# A nanobody against a Burkholderiales host attachment protein

The surface that this nanobody covers on the host attachment protein from Burkholderiales spans several strands, a neighbouring helical stretch and a loop. It mixes small hydrophobic patches with histidines and charged side chains, offering both nonpolar packing and hydrogen bonds.

The target sequence is: MEHPMKKTWIVVADEAIARLLEVDDRILKPVEELTDPDAHAKAAEMRHDAHGRRGNSITASAGEAELHQEGQRFAKQVAQRLAQFHQEGRFSSLKVVAAPRFLGYLRQAWSPQVAGIIADELDKDLVKASFDELEKRLLPAHA

The starting nanobody is: EVQLVESGGGVVQPGGSLRLSCVASRITVSNYWMAWYRQTPGNQRDWLATILMLGTTLYADSVKGRFTVSRDNAKNTVYLQMNSLRPEDTALYYCRDENYDYWGQGTLVTVSS

Modelled complex:
């Protein structure tokens, strides 16, 4: 049996959206999108309200605890999905790009098998970045 | 340059339906997050629905179950199917490219009896 091909994936995520991407000869190909619709809706509502009303000062500790727990649940969902893809042989190396707090949640959620193949981490929220921007920033020249 | 052109707005009775269209030029809609927003008189724009690059859809609670975002890649067009319309759905509806922050001109929907 031939050895498995080296297959690098990148996950780009924040607390609402995770983009699972395959690296194919310096091109990023989308594999799957994972979502937390409630977190996305809350972020959209906060942008609407953030302009100076209650949102800036009153997302109180109770609301922050709920956001924390929701972020942990979404990170577990992302980690479980990546563990499943890894068990299926879909990738053998992982680069993690995530918003800073979400990266912390992911570090607590990885299976040992996925954690052992993380090649790089970047603590940036690039979830809306174009494929061209991600390729320039995340993929080496002449790779 | 990128242009987003909405159409399909009009006057409809409560309980009625409309389908809005957003035709894009100079971008391929499946390469971006495409979204619908609306603006009611005297208020800021509210997010309604988004379709992600692989076709995953997200909805605001206020429209979930009544509105459906979709796209036709061959026509480079994003749709918003609006069912069970209510007077509070009266607004100017916008299509947006979430990645590059391009907006259309808007199409007016009026729901009144």
């Amino acid at each position: 049996m031939e050895h498995p091909m080296k297959k690098t994936w990148i996950v780009v995520a924040d607390e609402a959206i995770a983009r699972l991407l395959e690296v194919d000869d310096r091109i990023l190909k989308p594999v799957e999108e994972l979502t937390d619709p409630d977190a996305h809706a809350k972020a959209a509502e906060m942008r609407h309200d953030a302009h100076g009303r209650r949102g800036n000062s009153i997302t109180a500790s109770a609301g922050e605890a709920e956001l924390h727990q929701e972020g942990q649940r979404f990170a577990k969902q992302v980690a479980q999905r990546l563990a499943q893809f890894h068990q299926e042989g879909r990738f053998s190396s992982l680069k993690v790009v995530a918003a800073p707090r979400f990266l912390g949640y992911l570090r607590q959620a990885w299976s040992p098998q996925v954690a052992g193949i993380i090649a790089d981490e970047l603590d940036k929220d690039l979830v809306k970045a174009s494929f061209d921007e991600l390729e320039k920033r995340l993929l080496p020249a002449h790779a | 340059e990128v242009q987003l052109v909405e159409s399909g707005g009009g006057v409809v009775q409560p309980g009625g339906s409309l389908r809005l269209s957003c035709v894009a030029s100079r971008i391929t809609v499946s390469n971006y997050w495409m979204a619908w927003y609306r603006q009611t008189p005297g208020n800021q724009r509210d997010w309604l629905a988004t379709i992600l690059m692989l076709g995953t859809t997200l909805y605001a609670d206020s429209v979930k179950g009544r509105f459906t975002v979709s796209r036709d890649n061959a026509k480079n067009t994003v749709y918003l199917q609006m069912n069970s319309l209510r007077p509070e759905d009266t607004a100017l509806y916008y299509c947006r490219d979430e990645n590059y922050d391009y907006w259309g001109q808007g199409t007016l929907v009026t729901v009144s009896s």

Residues are numbered sequentially along each chain, without an antibody numbering scheme. All structures and effects on binding described here are computed predictions, not measurements.

At the start, the binder's CDR2 loop lies against the strand bearing target E33, CDR1 and CDR3 meet the loop around target K128, and framework W47 rests on target H40, A41 and A44. Each mutant is made from, and compared with, the template, meaning the best design so far. All changes are in the binder.

## L54->N and T56->K

Computationally, the binder carrying L54->N and T56->K binds far less favorably than the template. Binder L54 lies against target P30, E32 and E33, while binder T56 touches that same glutamate and hydrogen-bonds to it. The mutant has no reliable pose. Lysine might seem suited to an acidic neighbour, but any attraction apparently fails to offset the loss of the original side chains.

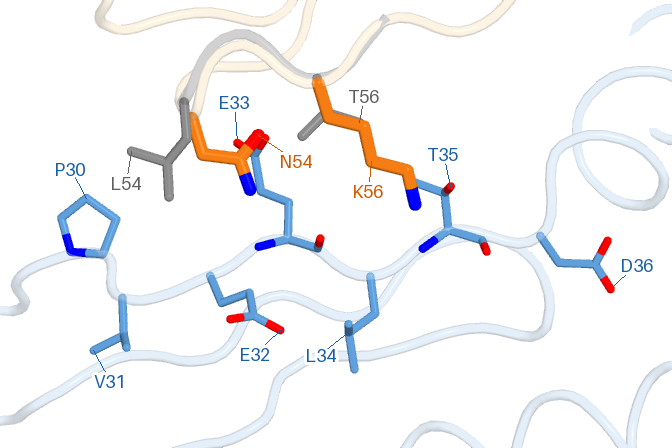
L54->N and T56->K are laid onto the template's pose beside target P30 to D36, with old side chains gray, new ones orange and target residues blue. In every panel, a dashed line is a polar contact in that particular model; the discussion ignores those that don't recur across predictions.

## L54->I and N99->D

The mutant with L54->I and N99->D is predicted to underperform the template by a wide margin, and its placement is uncertain. Isoleucine keeps position 54 hydrophobic but branches nearer the backbone, which may fit the target strand poorly. Binder N99 hydrogen-bonds to the backbone of target K128, and aspartate lacks its amide donor. Either change could be responsible.

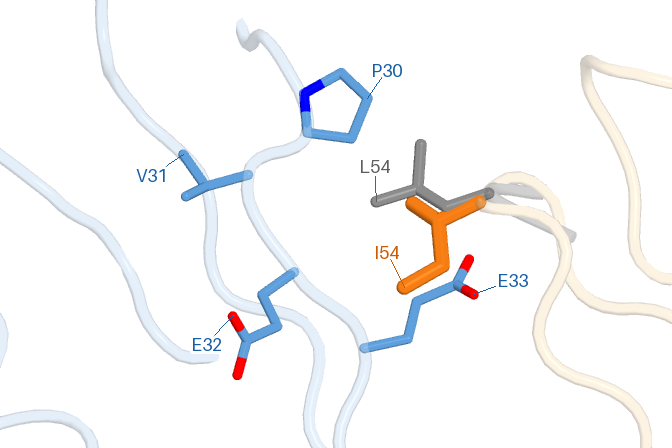
L54->I is overlaid on the template's pose near target P30, V31, E32 and E33.

## L52->V and Y100->F

When L52->V and Y100->F enter the template, predicted binding declines steeply. Binder L52 nestles against target I17 and E33, whereas binder Y100 only grazes target S130. The shorter reach of valine is therefore the likelier cause, although no dependable pose is available to support this.

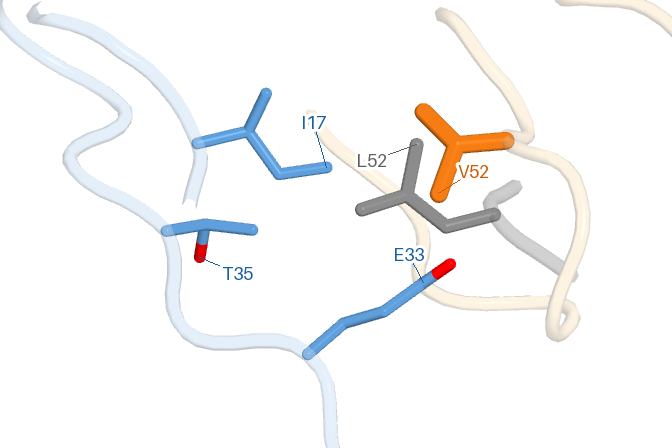
L52->V is shown with target I17, E33 and T35.

## W33->F and G55->H

Judged against the template, the mutant with W33->F and G55->H has a far firmer predicted hold. Phenylalanine covers target I17, V127 and K128, just as tryptophan does. Binder G55 scarcely reaches target E33, but H55 bonds to it through the main chain, as binder T56 now does too. Binder N99 gains packing against target K128, and binder D61 no longer sits near the like-charged target D38.

A smaller ring may let the binder settle closer, or replacing a flexible glycine may steady CDR2. The effects cannot be separated, and both changes pass into the template.

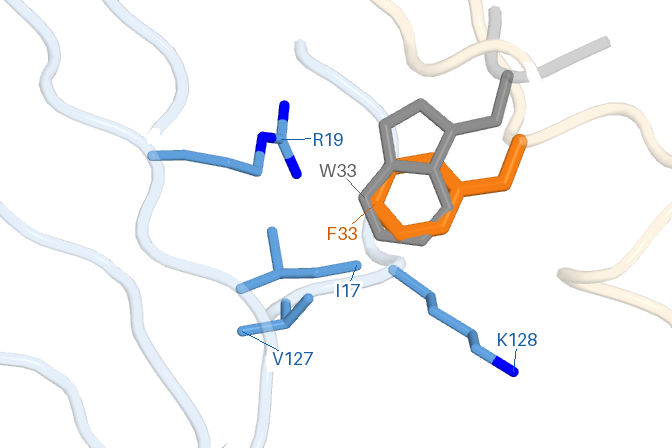
W33->F is shown among target I17, R19, V127 and K128.

## L58->G and N99->R

In the computation, the binder carrying L58->G and N99->R compares very unfavorably with the template and finds no convincing pose. Glycine removes the side chain that covers target T35, P37 and H40. Arginine puts a long cation where asparagine meets target K128. Lost packing and charge repulsion are both plausible causes.

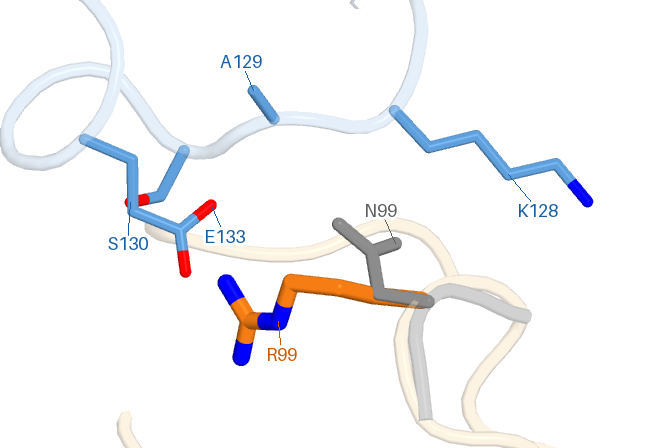
N99->R is laid onto the template's pose beside target K128, A129, S130 and E133.

## R96->V and Y100->R

The mutant with R96->V and Y100->R outperforms the template in predicted binding. Binder R96 sits close to target R47, and valine removes this pairing of positive charges. Binder Y100 gives up the hydrogen bond it makes to target E133 in this template, and neither new residue keeps a lasting contact.

Elsewhere, binder L54 reaches target V31 and binder E98 bonds to target H40, although binder H55 loses its main-chain bond and binder D61 again approaches target D38. Relief of repulsion near target R47 is a reasonable explanation for the gain. Both changes are carried forward.

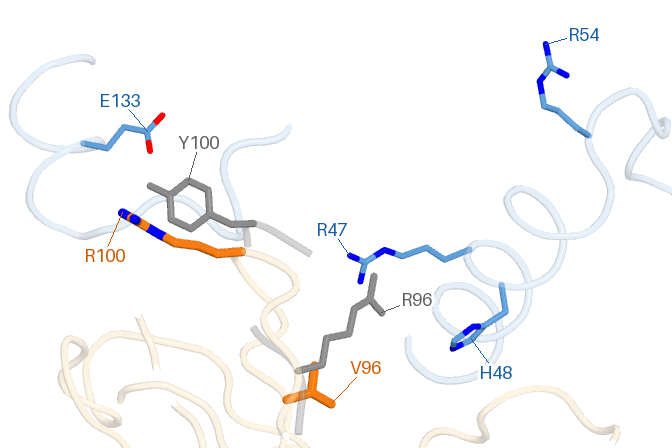
R96->V and Y100->R are shown with target R47, H48, R54 and E133.

## L52->N and L58->F

With L52->N and L58->F introduced, modelled binding falls sharply, leaving no trustworthy pose. Asparagine brings a polar amide to the position facing hydrophobic target I17. Phenylalanine may be too bulky or rigid for the space that leucine fills beside target T35, P37 and H40.

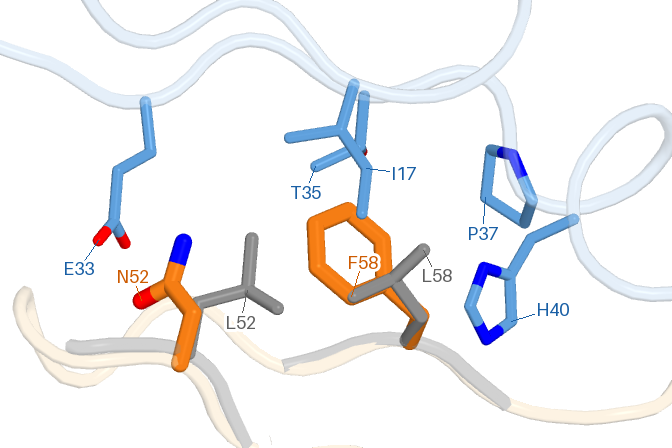
L52->N and L58->F are overlaid on the template's pose with target I17, E33, T35, P37 and H40.

## T50->V and L52->P

Relative to the template, the mutant with T50->V and L52->P has a much looser predicted hold, and its position is unresolved. Valine resembles threonine in shape but lacks the hydroxyl that bonds to target H40. Proline offers less reach toward target I17 and E33 and may distort the CDR2 backbone.

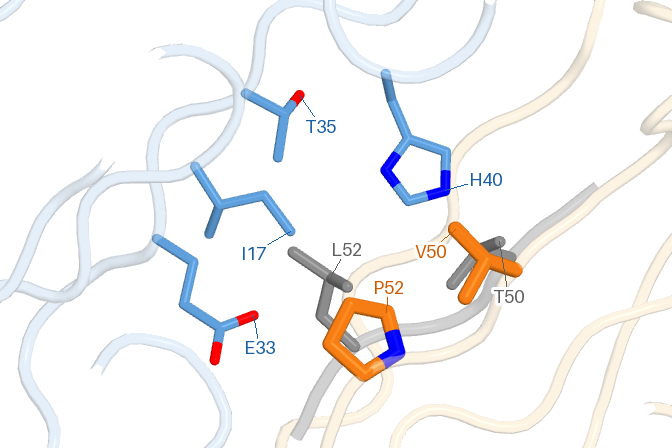
T50->V and L52->P appear beside target I17, E33, T35 and H40.

## N99->D and D101->S

Computationally, the binder carrying N99->D and D101->S binds less favorably than the template. Binder D99 still leans on target K128 but loses the hydrogen bond to its backbone. Serine at 101 forfeits a salt bridge with target R47. These polar losses probably outweigh a new contact between binder Y32 and target S130.

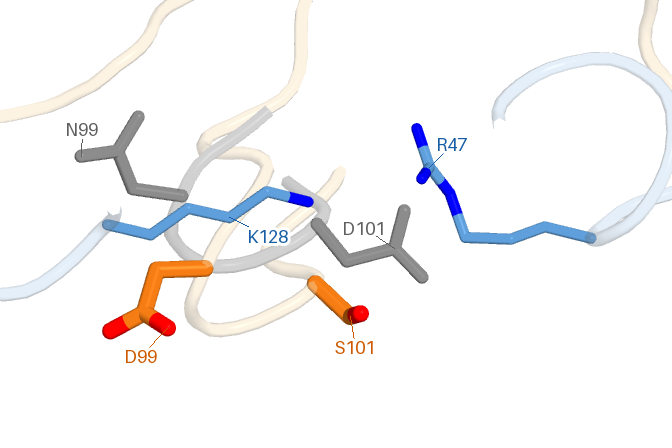
N99->D and D101->S are shown with target R47 and K128.

## T56->I and N99->T

The mutant with T56->I and N99->T is expected to underperform the template greatly. Binder T99 preserves the packing and hydrogen bonding at target K128. Binder I56 keeps the main-chain bond to target E33 but loses threonine's side-chain bond and packing. Binder L54 also leaves target V31, and binder E98 loses its bond to target H40. The contacts point toward position 56, though that change is not tested alone.

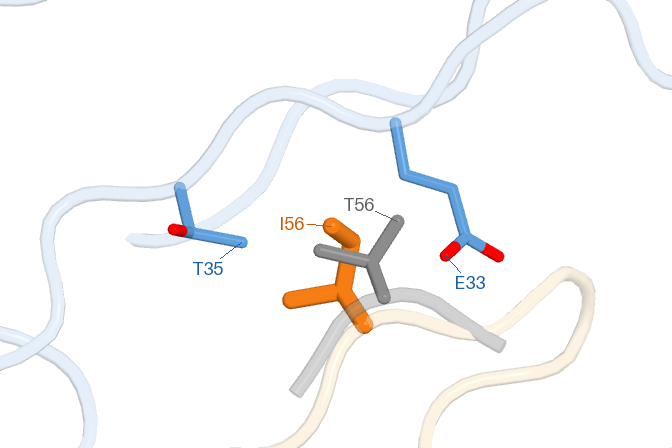
T56->I is shown next to target E33 and T35.

## F33->I and D101->E

When F33->I and D101->E are introduced, predicted binding holds about steady. Isoleucine retains target V127 but lets go of target I17 and K128, and glutamate does not maintain the salt bridge with target R47. New packing may compensate: binder N31, Y32 and E98 meet target F131, S130 and K128, respectively. The template stays unchanged.

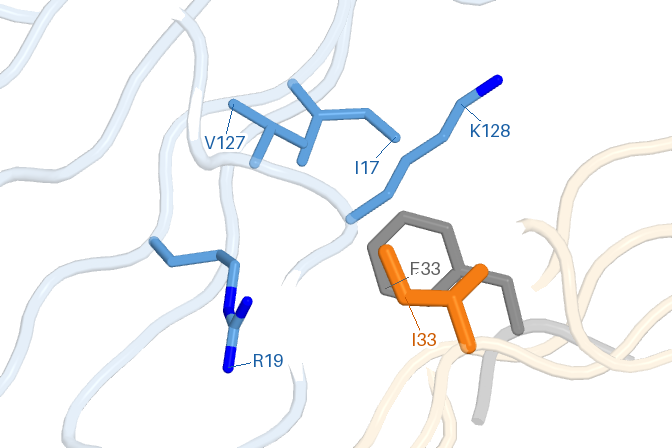
F33->I is shown among target I17, R19, V127 and K128.

## F33->Q and N99->D

Judged against the template, the mutant with F33->Q and N99->D has a far looser modelled hold and cannot be placed reliably. Glutamine offers a polar group to target I17 and V127, while aspartate removes the donor facing the backbone of target K128. N99->D costs less when paired with D101->S, which suggests that glutamine adds to the damage.

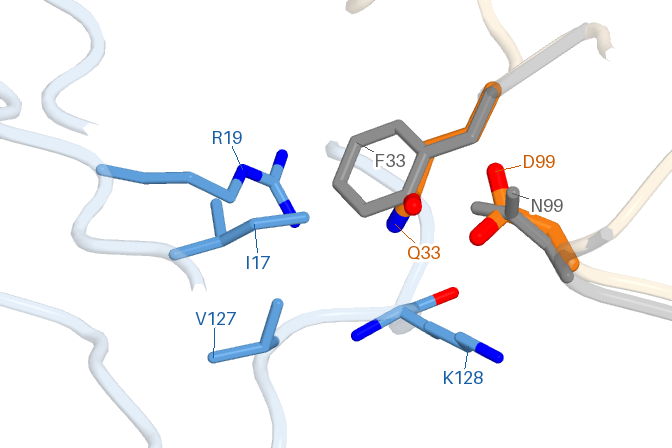
F33->Q and N99->D are laid onto the template's pose near target I17, R19, V127 and K128.

## F33->P and E98->G

The binder carrying F33->P and E98->G is computed to bind much less favorably than the template. Proline removes the ring covering target I17, V127 and K128, and glycine removes the carboxylate that bonds to target H40. Both could also alter loop shape, but no settled pose emerges to show it.

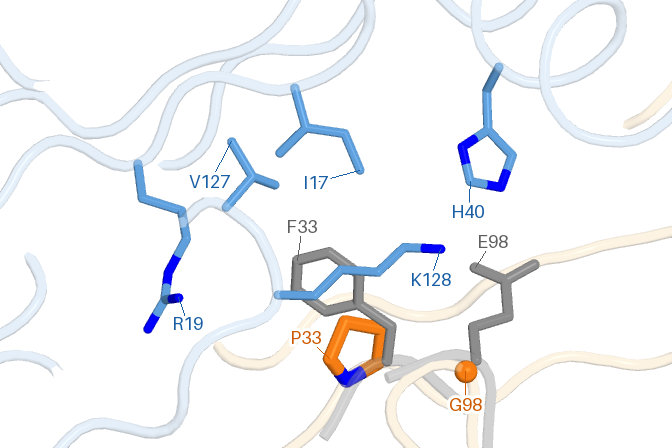
F33->P and E98->G are overlaid on the template's pose with target I17, R19, H40, V127 and K128.

## T50->S and T56->L

Predicted binding of the mutant with T50->S and T56->L falls far short of the template's, with no credible pose. Serine retains a hydroxyl that could serve target H40, whereas leucine has none for target E33. As with T56->I, the result suggests that a purely nonpolar side chain suits position 56 poorly, although the methyl lost at 50 may also matter.

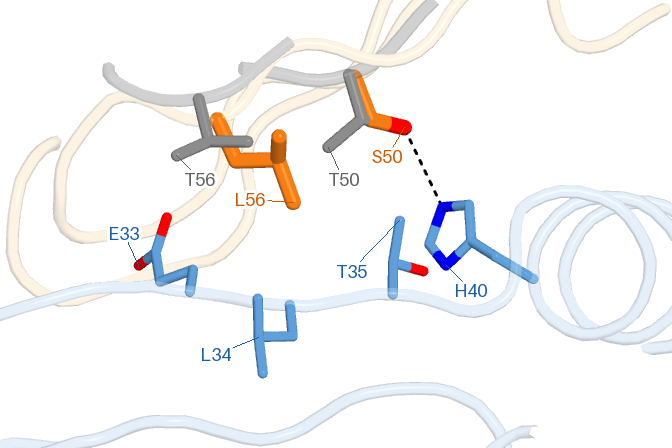
T50->S and T56->L appear with target E33, L34, T35 and H40.

## L58->S and N99->Q

When L58->S and N99->Q enter the template, predicted binding declines. Glutamine reproduces asparagine's contacts with target K128, but serine touches only target T35, giving up target P37 and H40. Binder F33 also loses target K128, and binder T56 its main-chain bond to target E33. New packing by binder T50 and L52, and a salt bridge from binder E98 to target R47, apparently do not make up the difference.

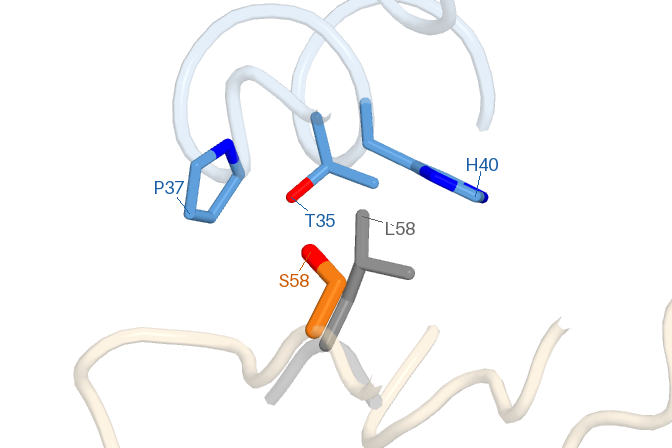
L58->S is shown beside target T35, P37 and H40.

## M53->L and L54->R

Compared with the template, the mutant with M53->L and L54->R has a much weaker predicted grip and no well-defined pose. Flexible binder M53 lies against target R19 and F131, where branched leucine may fit less easily. Arginine may be unable to reproduce leucine's compact packing along target P30 to E33, despite the glutamates there.

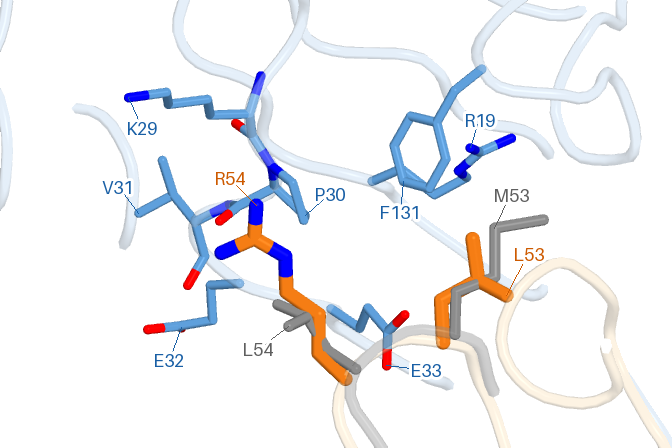
M53->L and L54->R are laid onto the template's pose near target R19, K29 to E33, and F131.

## T56->N and E98->L

Computationally, the binder carrying T56->N and E98->L binds less well than the template. Binder N56 bonds to the backbone of target E33 in place of threonine's fuller engagement. Binder L98 merely brushes target H40, R47 and K128, without glutamate's hydrogen bonds. The decline is milder than in the mutants with isoleucine or leucine at 56, consistent with a polar preference there, though the partner changes differ.

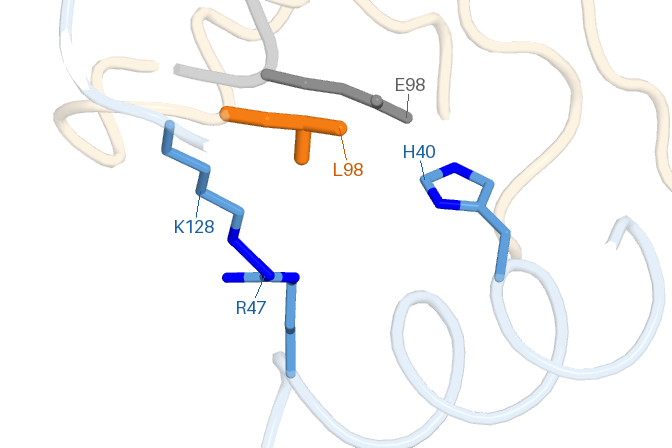
E98->L is shown with target H40, R47 and K128.

## What the target asks of a binder

The best design carries W33->F, G55->H, R96->V and Y100->R. It has a confidently modelled interface and is predicted to bind far better than the starting nanobody.

Its sequence is: EVQLVESGGGVVQPGGSLRLSCVASRITVSNYFMAWYRQTPGNQRDWLATILMLHTTLYADSVKGRFTVSRDNAKNTVYLQMNSLRPEDTALYYCVDENRDYWGQGTLVTVSS

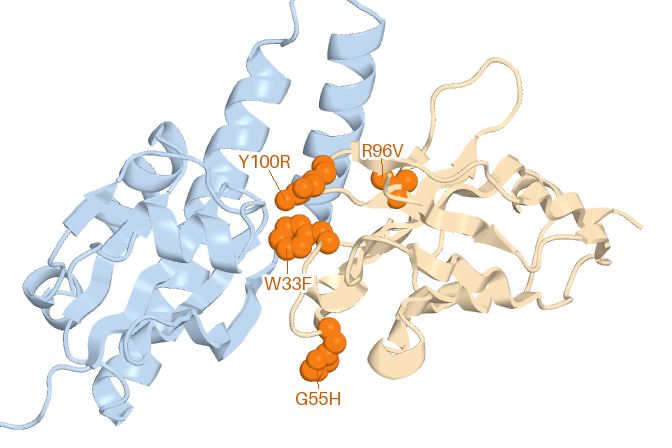
The final complex shows the target in pale blue and the binder in pale orange, with side chains that differ from the start as orange spheres.

Because every mutant pairs two changes, preferences at single positions are inferences. The predictions favor a CDR2 fitted closely around target E33, with main-chain hydrogen bonds and hydrophobic packing from binder L52, M53, L54 and L58. They favor threonine at binder 50 and 56, supplying hydroxyls to target H40 and E33. Framework aromatics Y37, W47 and W103 cover the target's helical stretch, though no mutant tests them.

At binder 33, the predictions favor a hydrophobic side chain, with phenylalanine retained and isoleucine apparently tolerated. In CDR3 they favor glutamate at 98 for target H40, a neutral hydrogen-bond donor at 99 for the backbone of target K128, and an uncharged residue at 96 near target R47. Binder D101 pairs with that arginine, although this bridge seems replaceable.

The predictions disfavor shrinking or reshaping the CDR2 leucines, making them polar, or removing the threonine hydroxyls. Mutants with proline at binder 33 or 52, or a charge at binder 54, 56 or 99, also fare poorly. On this surface, close fit and well-placed hydrogen bonds appear to count for more than simply adding an opposite charge.